# Substitutions in an antibody Fv against a Eubacteriales phage protein

The starting design was an antibody Fv modelled with both its heavy and light chains against the target, a phage protein from Eubacteriales.

Target sequence: MADNCIVCGKSLSISQYSGDGKYKSCPSCSQNNGKEHVYYEYPEHFGTTQKRASAKRPEGPQSHCESCRFDRGTYPKETLCREINK

Starting design: VH: QVQLVQSGAEVKKPGSSVKVSCKASGGSLNRRGIGWVRQAPGQGLEWVGSVIAIFGQTNYARKFQGRVTITADKSSNIAYMELTSLRFEDTAVYYCARGTIWSSDSSGVFVVGHFYVWGQGTTVTVSS VL: QSALTQPPSASGSPGQSVTISCTGTYNDDEDLDFVSWYQQHAGKVPKLMIFEVDKRASGVPDRFSGSKSGNTASLTVSGLQAEDEADYYCSSGNEDTGLVVFGGGTKLTVL

The predicted pose of the binder on its target:
């Protein structure tokens, strides 16, 4: 069963960008929230890889935040989808 | 400092089953996964499978498909691996390991890896 | 599923550099873009040294480094010390299947 964000209606498992491009949602943090997408400042909290490079985003942004991908779990201040889409 | 503590050693007969537990302390299973890796005497590391509690997903190595069940209980922070129809070649040390999660945006499939905390290991001996 | 090939052994003298390779069968850069390296001393549990190609795990000294070129990932140990004698394993995962594999391991001997 896919869990969808109660604010924007899109899957919690799929990363989203804010309209201004300054925030990106983390699938692990959004699914852990369970109700709405959890965003962090982008690119500050995500990192890149050539594996994910595309024409639209040639820098290759990672889908999950660094706090979820690294062995250190210190999380920055969350920004919820309701704050992003107000 | 997360620690993983596994259940004790097991001696089993061929054809039987074993269930190994792995309790996480000092951190929750949220936003992390548990992998199971075994090592037969004198051999290398072999991935058995993984579980991601928040996504309700498990992945099993193809050679164990049909014989292994991996589960996790977020409330108790315990993961389990059950291996059935045991054979002599299943004799090994079985490790649980805490890893991080990644995915692409297109597959809907999550990977657990980068195992940065390991349990002490559980020796399973299959002997007649 | 893809296999990861490592040389079965490697050696060096104290103070030298040693590089251990990890080669995928082909294709899938995803496998090597998430490669990790583990150190295992005899009778001990494995320890994560490197993840995501070139990132050091917490507490790992900077003489351990990782890199990738094409279908081969590499672990380099510079300034080799006696305590670096151990087995080393690479590992990666496939984003399409969720499957993980380990390399066969490399026994590093410090001469």
């Amino acid at each position: 069963m896919a869990d969808n964000c109660i604010v924007c209606g899109k899957s919690l498992s799929i990363s989203q960008y804010s309209g201004d491009g300054k925030y990106k949602s983390c699938p692990s943090c959004s699914q852990n929230n369970g109700k709405e997408h959890v965003y962090y400042e982008y690119p500050e909290h995500f990192g890149t890889t050539q594996k994910r490079a595309s024409a639209k985003r040639p820098e290759g942004p990672q889908s999950h935040c660094e706090s979820c991908r690294f062995d250190r779990g210190t999380y920055p201040k969350e920004t919820l989808c309701r704050e992003i889409n107000k | 400092q997360v620690q993983l503590v596994q259940s004790g050693a097991e001696v089993k007969k061929p054809g039987s089953s074993v269930k190994v537990s792995c309790k996480a302390s000092g951190g929750s299973l949220n936003r992390r996964g548990i992998g199971w890796v075994r090592q037969a005497p004198g051999q290398g590391l072999e991935w058995v499978g993984s579980v991601i509690a928040i996504f309700g997903q498990t992945n099993y190595a193809r050679k164990f498909q049909g014989r292994v069940t991996i589960t996790a209980d977020k409330s108790s922070n315990i993961a389990y691996m059950e291996l059935t129809s045991l054979r002599f070649e299943d004799t090994a040390v079985y490790y649980c390991a805490r890893g991080t999660i990644w995915s692409s945006d297109s597959s809907g499939v999550f990977v657990v890896g980068h195992f940065y905390v390991w349990g002490q290991g559980t020796t399973v001996t299959v002997s007649s | 599923q893809s296999a990861l090939t490592q040389p079965p052994s490697a050696s060096g003298s104290p103070g030298q550099s040693v590089t251990i390779s990890c080669t995928g069968t082909y294709n899938d850069d995803e496998d090597l873009d998430f490669v990790s390296w583990y150190q295992q001393h005899a009778g001990k549990v494995p320890k994560l040294m490197i993840f995501e190609v070139d990132k050091r795990a917490s507490g790992v000294p900077d003489r351990f480094s990782g890199s990738k070129s094409g279908n081969t990932a590499s672990l380099t140990v510079s300034g080799l010390q006696a305590e670096d004698e151990a087995d080393y394993y690479c590992s990666s995962g496939n984003e399409d299947t969720g499957l993980v594999v380990f390399g066969g391991g490399t026994k590093l001997t410090v001469l």

All structures and binding effects here came from computation, not experiment. Numbering is sequential along each chain, and antibody residues are labelled heavy or light.

Heavy CDR-H1 and CDR-H2 covered the target's helical patch around Ser28, Gln31 and Asn32. Both chains met a short helix from Ser67 to Phe70 and the adjoining Asp71. CDR-H3 also reached the target's Ser63 and His64, while the light chain faced a basic loop carrying Lys51 and Arg52.

## Design 1: heavy p.Thr100Phe

Heavy p.Thr100Phe, in CDR-H3, came out far behind the starting design in the prediction. Threonine had nestled against target Cys68, Arg69 and Phe70, hydrogen bonding to the Arg69 backbone. The variant could not be placed reliably, perhaps because the ring was too bulky and lacked the hydroxyl for that bond.

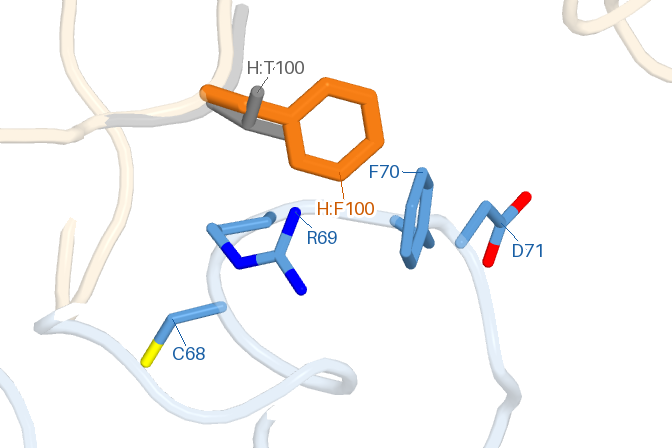
Heavy p.Thr100Phe near target Cys68, Arg69 and Phe70, with the old side chain gray, the new one orange and target residues blue. These views use one predicted model apiece and draw its polar contacts as dashes; the text follows the consensus of the predictions, so the two can differ.

## Design 2: heavy p.Phe110Pro

The modelled interaction got weaker with heavy p.Phe110Pro in CDR-H3. Phenylalanine had rested against target His64, whereas proline made no lasting contact. Heavy Phe55 picked up His64, but CDR-H1 lost contacts with target Asn32 and Cys68, suggesting that the disturbance spread beyond the substituted loop.

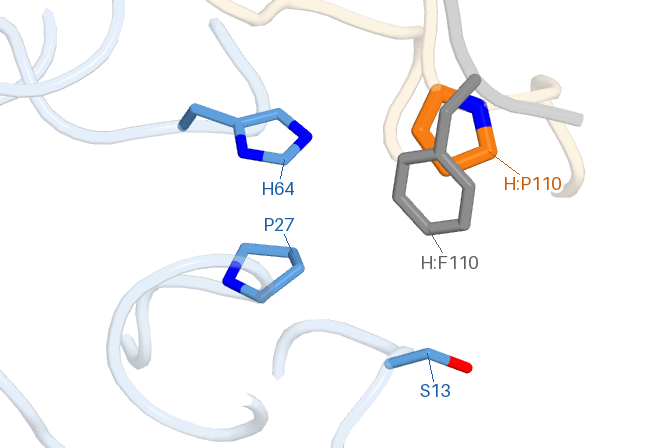
Heavy p.Phe110Pro with target Ser13, Pro27 and His64.

## Design 3: heavy p.Ser103Arg

Heavy p.Ser103Arg was predicted to be strongly deleterious. This CDR-H3 serine had hydrogen bonded to target His64 and, through its own backbone, to Arg52. Arginine gave no dependable binding geometry. Its length probably suited the site poorly, and charge repulsion from target Arg52 may have contributed.

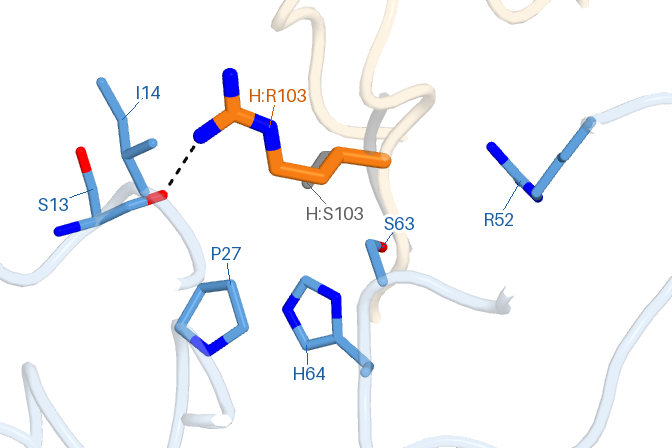
Heavy p.Ser103Arg near target Arg52, Ser63 and His64.

## Design 4: heavy p.Arg31Leu

In CDR-H1, heavy p.Arg31Leu was inferior by the score. Arginine had stretched across target Ser28, Cys29, Asn32, Cys68 and Tyr75, and leucine kept all of these except Cys68. Shorter reach or lost charge plausibly outweighed a new hydrogen bond between heavy Asp105 and target Ser15.

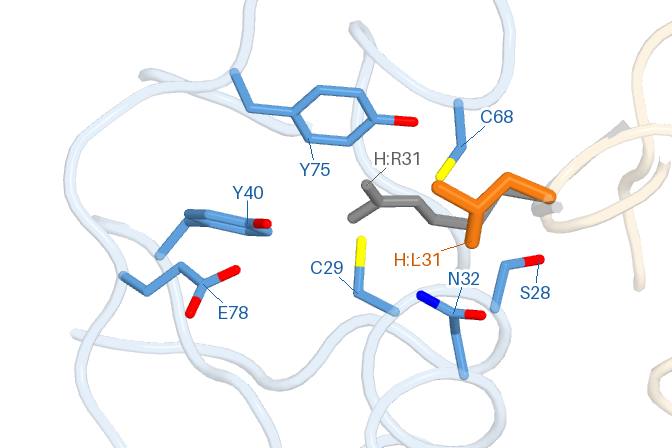
Heavy p.Arg31Leu among target Ser28, Cys29, Asn32, Cys68 and Tyr75.

## Design 5: heavy p.Thr100Ser and light p.Phe34Tyr

Together, heavy p.Thr100Ser and light p.Phe34Tyr were predicted to be roughly neutral. Serine kept the bond to the target's Arg69 backbone but gave up packing against Cys68 and Phe70. In CDR-L1, tyrosine hydrogen bonded to target Arg52 and Gln62, which phenylalanine had only grazed. Loss and gain may have cancelled, though neither substitution was tested alone. The pair was not kept.

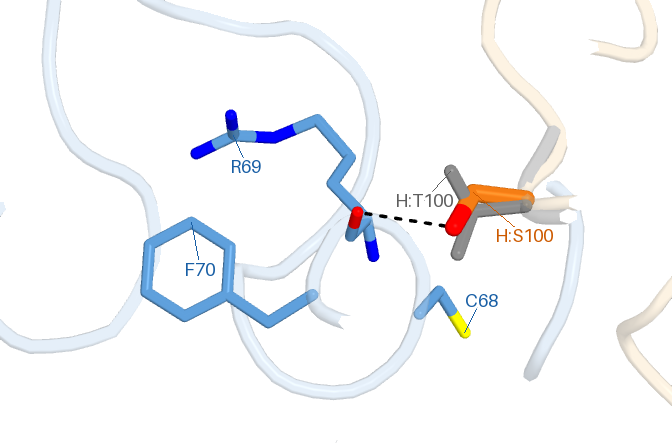
Heavy p.Thr100Ser beside target Cys68, Arg69 and Phe70.

## Design 6: heavy p.Arg31Asp

With heavy p.Arg31Asp, the modelled interaction got much weaker. Arginine's broad contact with both helical patches gave way to a complex too uncertain to interpret. Aspartate fared worse than leucine had, consistent with a site that prefers a long side chain and tolerates negative charge badly.

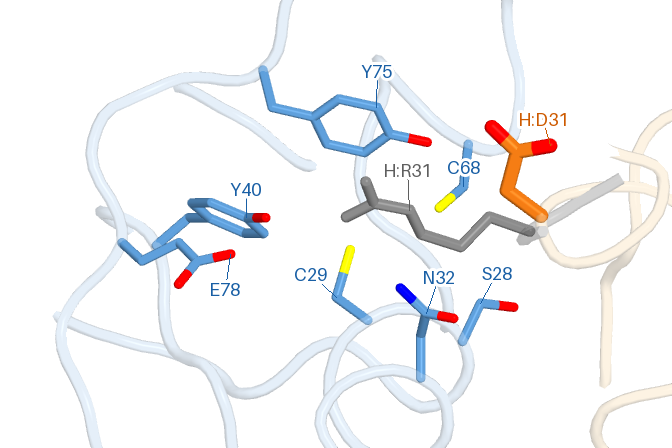
Heavy p.Arg31Asp with target Asn32, Cys68, Tyr75 and Glu78.

## Design 7: heavy p.Ile101His

Heavy p.Ile101His, in CDR-H3, was far inferior by the score. Isoleucine had only brushed target Ser28, His64, Cys68 and Arg69, yet the histidine variant had no trustworthy placement. Such faint contacts did not explain the loss, although isoleucine may have supported the loop's shape.

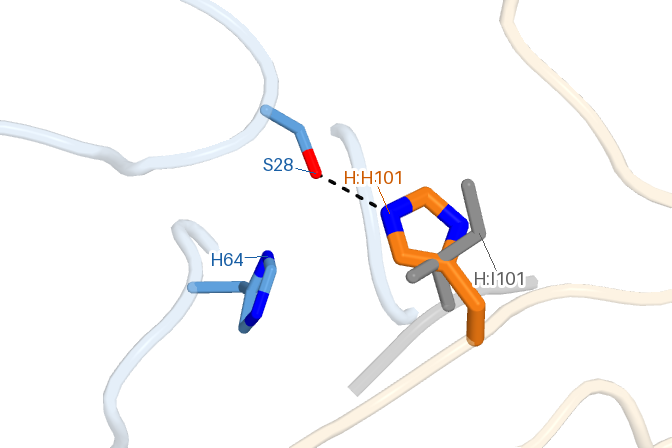
Heavy p.Ile101His near target Ser28 and His64.

## Design 8: light p.Phe51Tyr

The framework substitution light p.Phe51Tyr came out behind in the prediction. Either ring lay against target Phe70, and the added hydroxyl found no partner on the target. Light Ser58 also lost its hydrogen bonds to target Asp71, with no new contact in exchange.

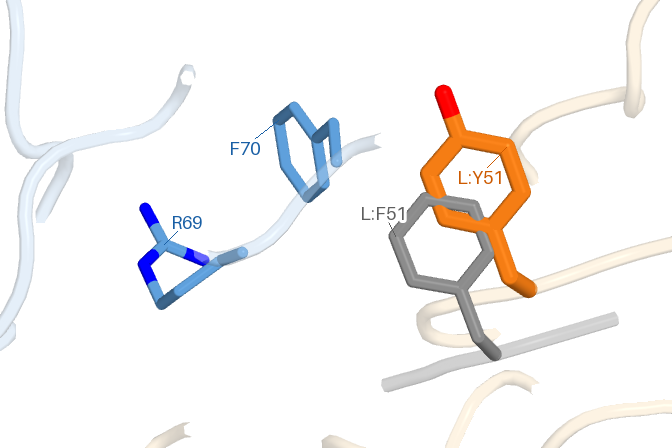
Light p.Phe51Tyr beside target Arg69 and Phe70.

## Design 9: heavy p.Ser103Leu

Heavy p.Ser103Leu made the modelled interaction far weaker. Leucine could not supply serine's hydrogen bond to target His64, and no convincing complex emerged. Since neutral leucine and charged arginine both did so badly, excess bulk or the missing hydroxyl seemed a likelier cause than charge.

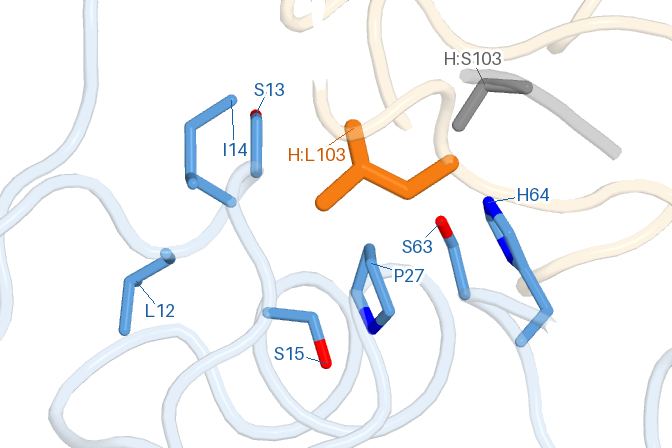
Heavy p.Ser103Leu laid onto the earlier design's pose, near target Ser13, Ser63 and His64.

## Design 10: light p.Phe51Gln

Light p.Phe51Gln was superior by the score and replaced the starting design as the current lead. Glutamine preserved the contact with target Phe70 and added a hydrogen bond to the Arg69 backbone. Light Glu52 also settled against target Phe70, and heavy Phe110 against target Ser13.

The bonds from light Ser58 to target Asp71 disappeared just as they had with tyrosine, so their loss alone did not decide either result. The likely difference was that a flexible amide could reach the target backbone.

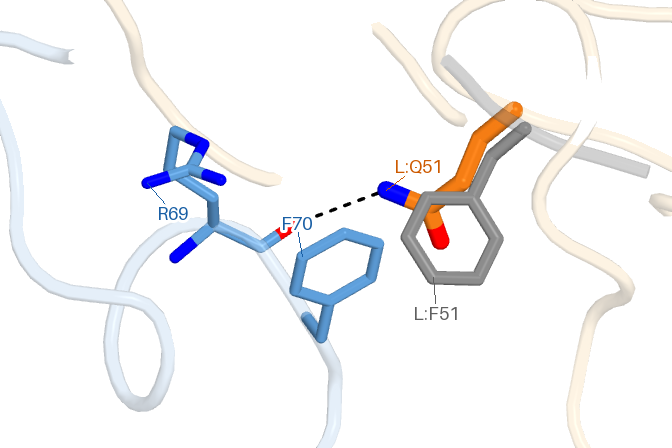
Light p.Phe51Gln beside target Arg69 and Phe70.

## Design 11: heavy p.Tyr116Arg

Added to the current lead, heavy p.Tyr116Arg was predicted to be beneficial and was carried forward. This CDR-H3 tyrosine had simply leaned on target Asp71, while arginine added a salt bridge, as did heavy Arg98. Heavy Arg32 traded its bonds to the backbone of target Ser67, Cys68 and Phe70 for contact with Asp71 and a bond to the Arg72 backbone. Better charge pairing around that aspartate probably drove the gain.

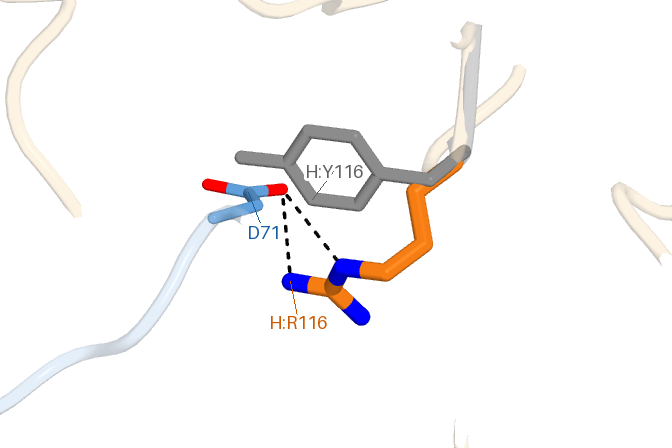
Heavy p.Tyr116Arg with target Asp71.

## Design 12: heavy p.Thr100Ile and light p.Phe34Leu

The combination of heavy p.Thr100Ile and light p.Phe34Leu fell behind the current lead in the prediction. Isoleucine matched threonine's packing, by then against target Cys68, Arg69 and Asp71, but could not bond to the Arg69 backbone. Leucine lost the contact that light Phe34 had developed with target Lys51. Either loss, or both, could have been responsible.

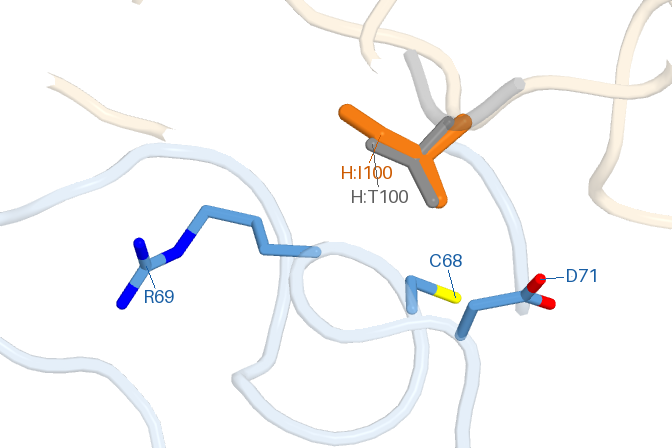
Heavy p.Thr100Ile near target Cys68, Arg69 and Asp71.

## Design 13: heavy p.Asn30Thr

Heavy p.Asn30Thr left the modelled interaction essentially unchanged and was not retained. The CDR-H1 asparagine had hydrogen bonded to target Asn32, which threonine scarcely reached. That bond apparently contributed little, as often happens when water can take a partner's place.

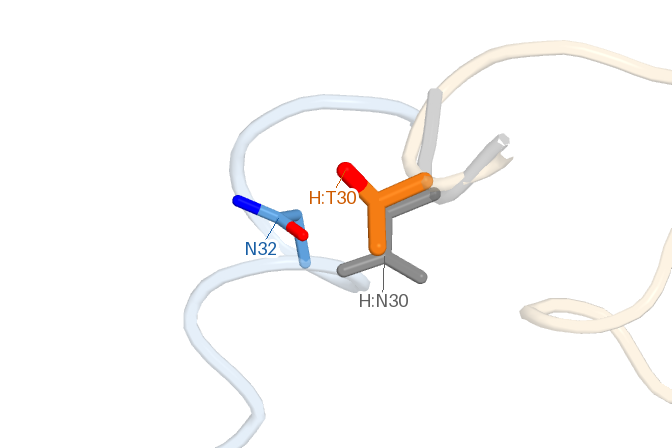
Heavy p.Asn30Thr with target Asn32.

## Design 14: heavy p.Phe55Ser

Heavy p.Phe55Ser, in CDR-H2, was predicted to be deleterious. The ring had covered target Ser13, Pro27, Ser28 and Gln31, and serine held none of them consistently. Heavy Ile54 also lost target Gln31, and heavy Phe110 lost target His64, although heavy Ser103 gained a backbone bond to target Ser63. The ring therefore seemed to steady other contacts as well as making its own.

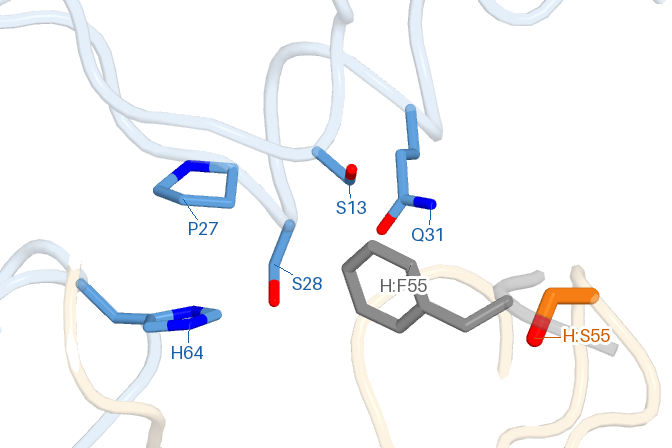
Heavy p.Phe55Ser among target Ser13, Pro27, Ser28 and Gln31.

## Design 15: heavy p.Ile54Arg

The neighbouring substitution, heavy p.Ile54Arg, was inferior to the current lead by the score. Isoleucine had fitted against target Ser28 and Gln31, with its backbone bonded to Gln31. Arginine moved to target Asn32 and bonded to its backbone, while heavy Phe55 came away from target Ser13 and Pro27. The new polar contact apparently did not repay the lost packing.

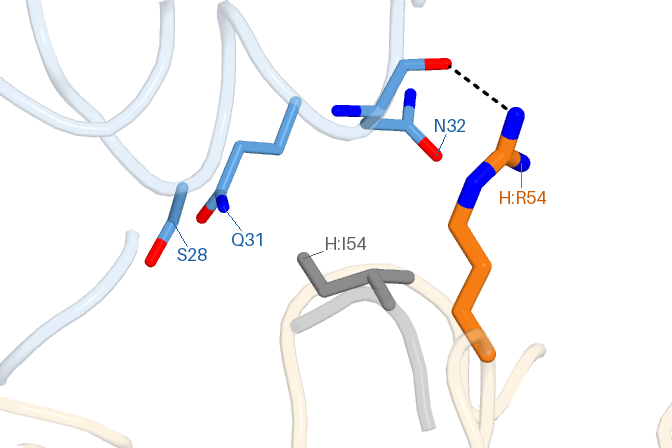
Heavy p.Ile54Arg near target Ser28, Gln31 and Asn32.

## Design 16: heavy p.Asp105Asn and light p.Asp33Tyr

The modelled interaction got stronger with heavy p.Asp105Asn and light p.Asp33Tyr, and both were kept. In CDR-H3, aspartate had hydrogen bonded to target Ser63. Asparagine instead rested against it and bonded to target Lys24 and the Pro61 backbone. In CDR-L1, tyrosine extended the existing contact with target Lys51 to include Gln50.

New bonds also ran from the heavy Ser104 backbone to target Ser63 and from the light Glu30 backbone to target Lys51, which gained contact with light Glu95 too. A closer fit to these loops plausibly explained the gain, but the two substitutions' shares could not be separated.

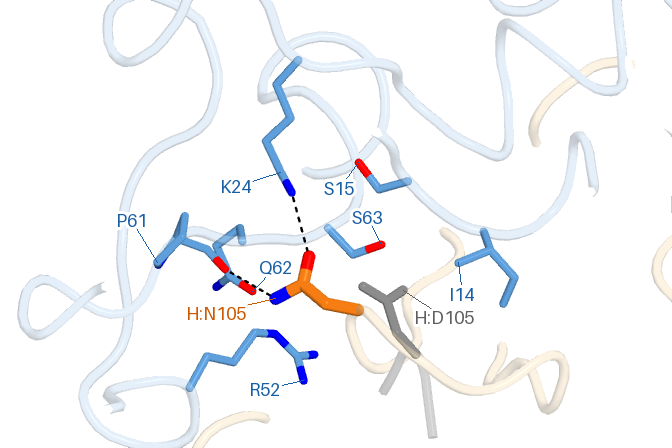
Heavy p.Asp105Asn with target Lys24, Pro61 and Ser63.

## The resulting Fv

The best design overall combined light p.Phe51Gln, heavy p.Tyr116Arg, heavy p.Asp105Asn and light p.Asp33Tyr. It came out far ahead of the start in the prediction, with a confidently modelled interface.

Its sequence: VH: QVQLVQSGAEVKKPGSSVKVSCKASGGSLNRRGIGWVRQAPGQGLEWVGSVIAIFGQTNYARKFQGRVTITADKSSNIAYMELTSLRFEDTAVYYCARGTIWSSNSSGVFVVGHFRVWGQGTTVTVSS VL: QSALTQPPSASGSPGQSVTISCTGTYNDDEDLYFVSWYQQHAGKVPKLMIQEVDKRASGVPDRFSGSKSGNTASLTVSGLQAEDEADYYCSSGNEDTGLVVFGGGTKLTVL

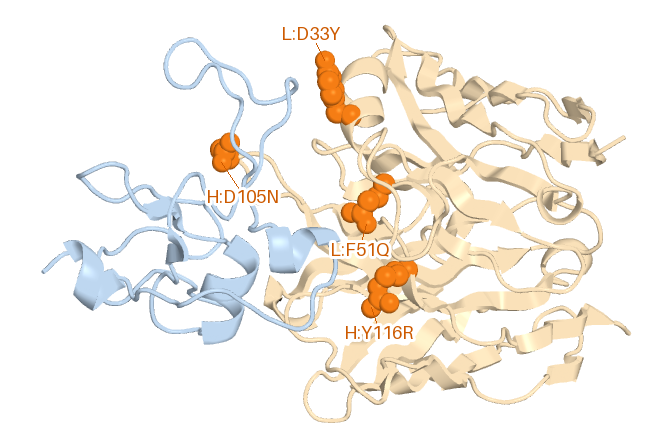
The whole final complex, with the target pale blue, the binder pale orange and side chains that differ from the start as orange spheres.

## What this target wants from a binder

Around the target's Arg69 and Phe70, the predictions favored side chains that combined packing with a bond to the target backbone, namely light Gln51 and the compact heavy Thr100. Beside target Asp71 they favored positive charge, supplied by heavy Arg32, Arg98 and Arg116.

The target's Pro27 to Asn32 patch was best served by hydrophobic heavy Ile54 and Phe55 and the long, basic heavy Arg31. Near target His64, the preference was for small, polar heavy Ser103 and aromatic heavy Phe110, with heavy Ile101 left intact. Heavy Asn105 and light Tyr33 were favored as a pair, while acidic light Asp31 and Glu95 complemented the target's basic loop. Heavy Asn30 appeared less important.

The predictions argued against bulky side chains at heavy 100 or 103, an acid at heavy 31, histidine at heavy 101, tyrosine at light 51, and giving up the hydrophobic contacts at heavy 54, 55 or 110.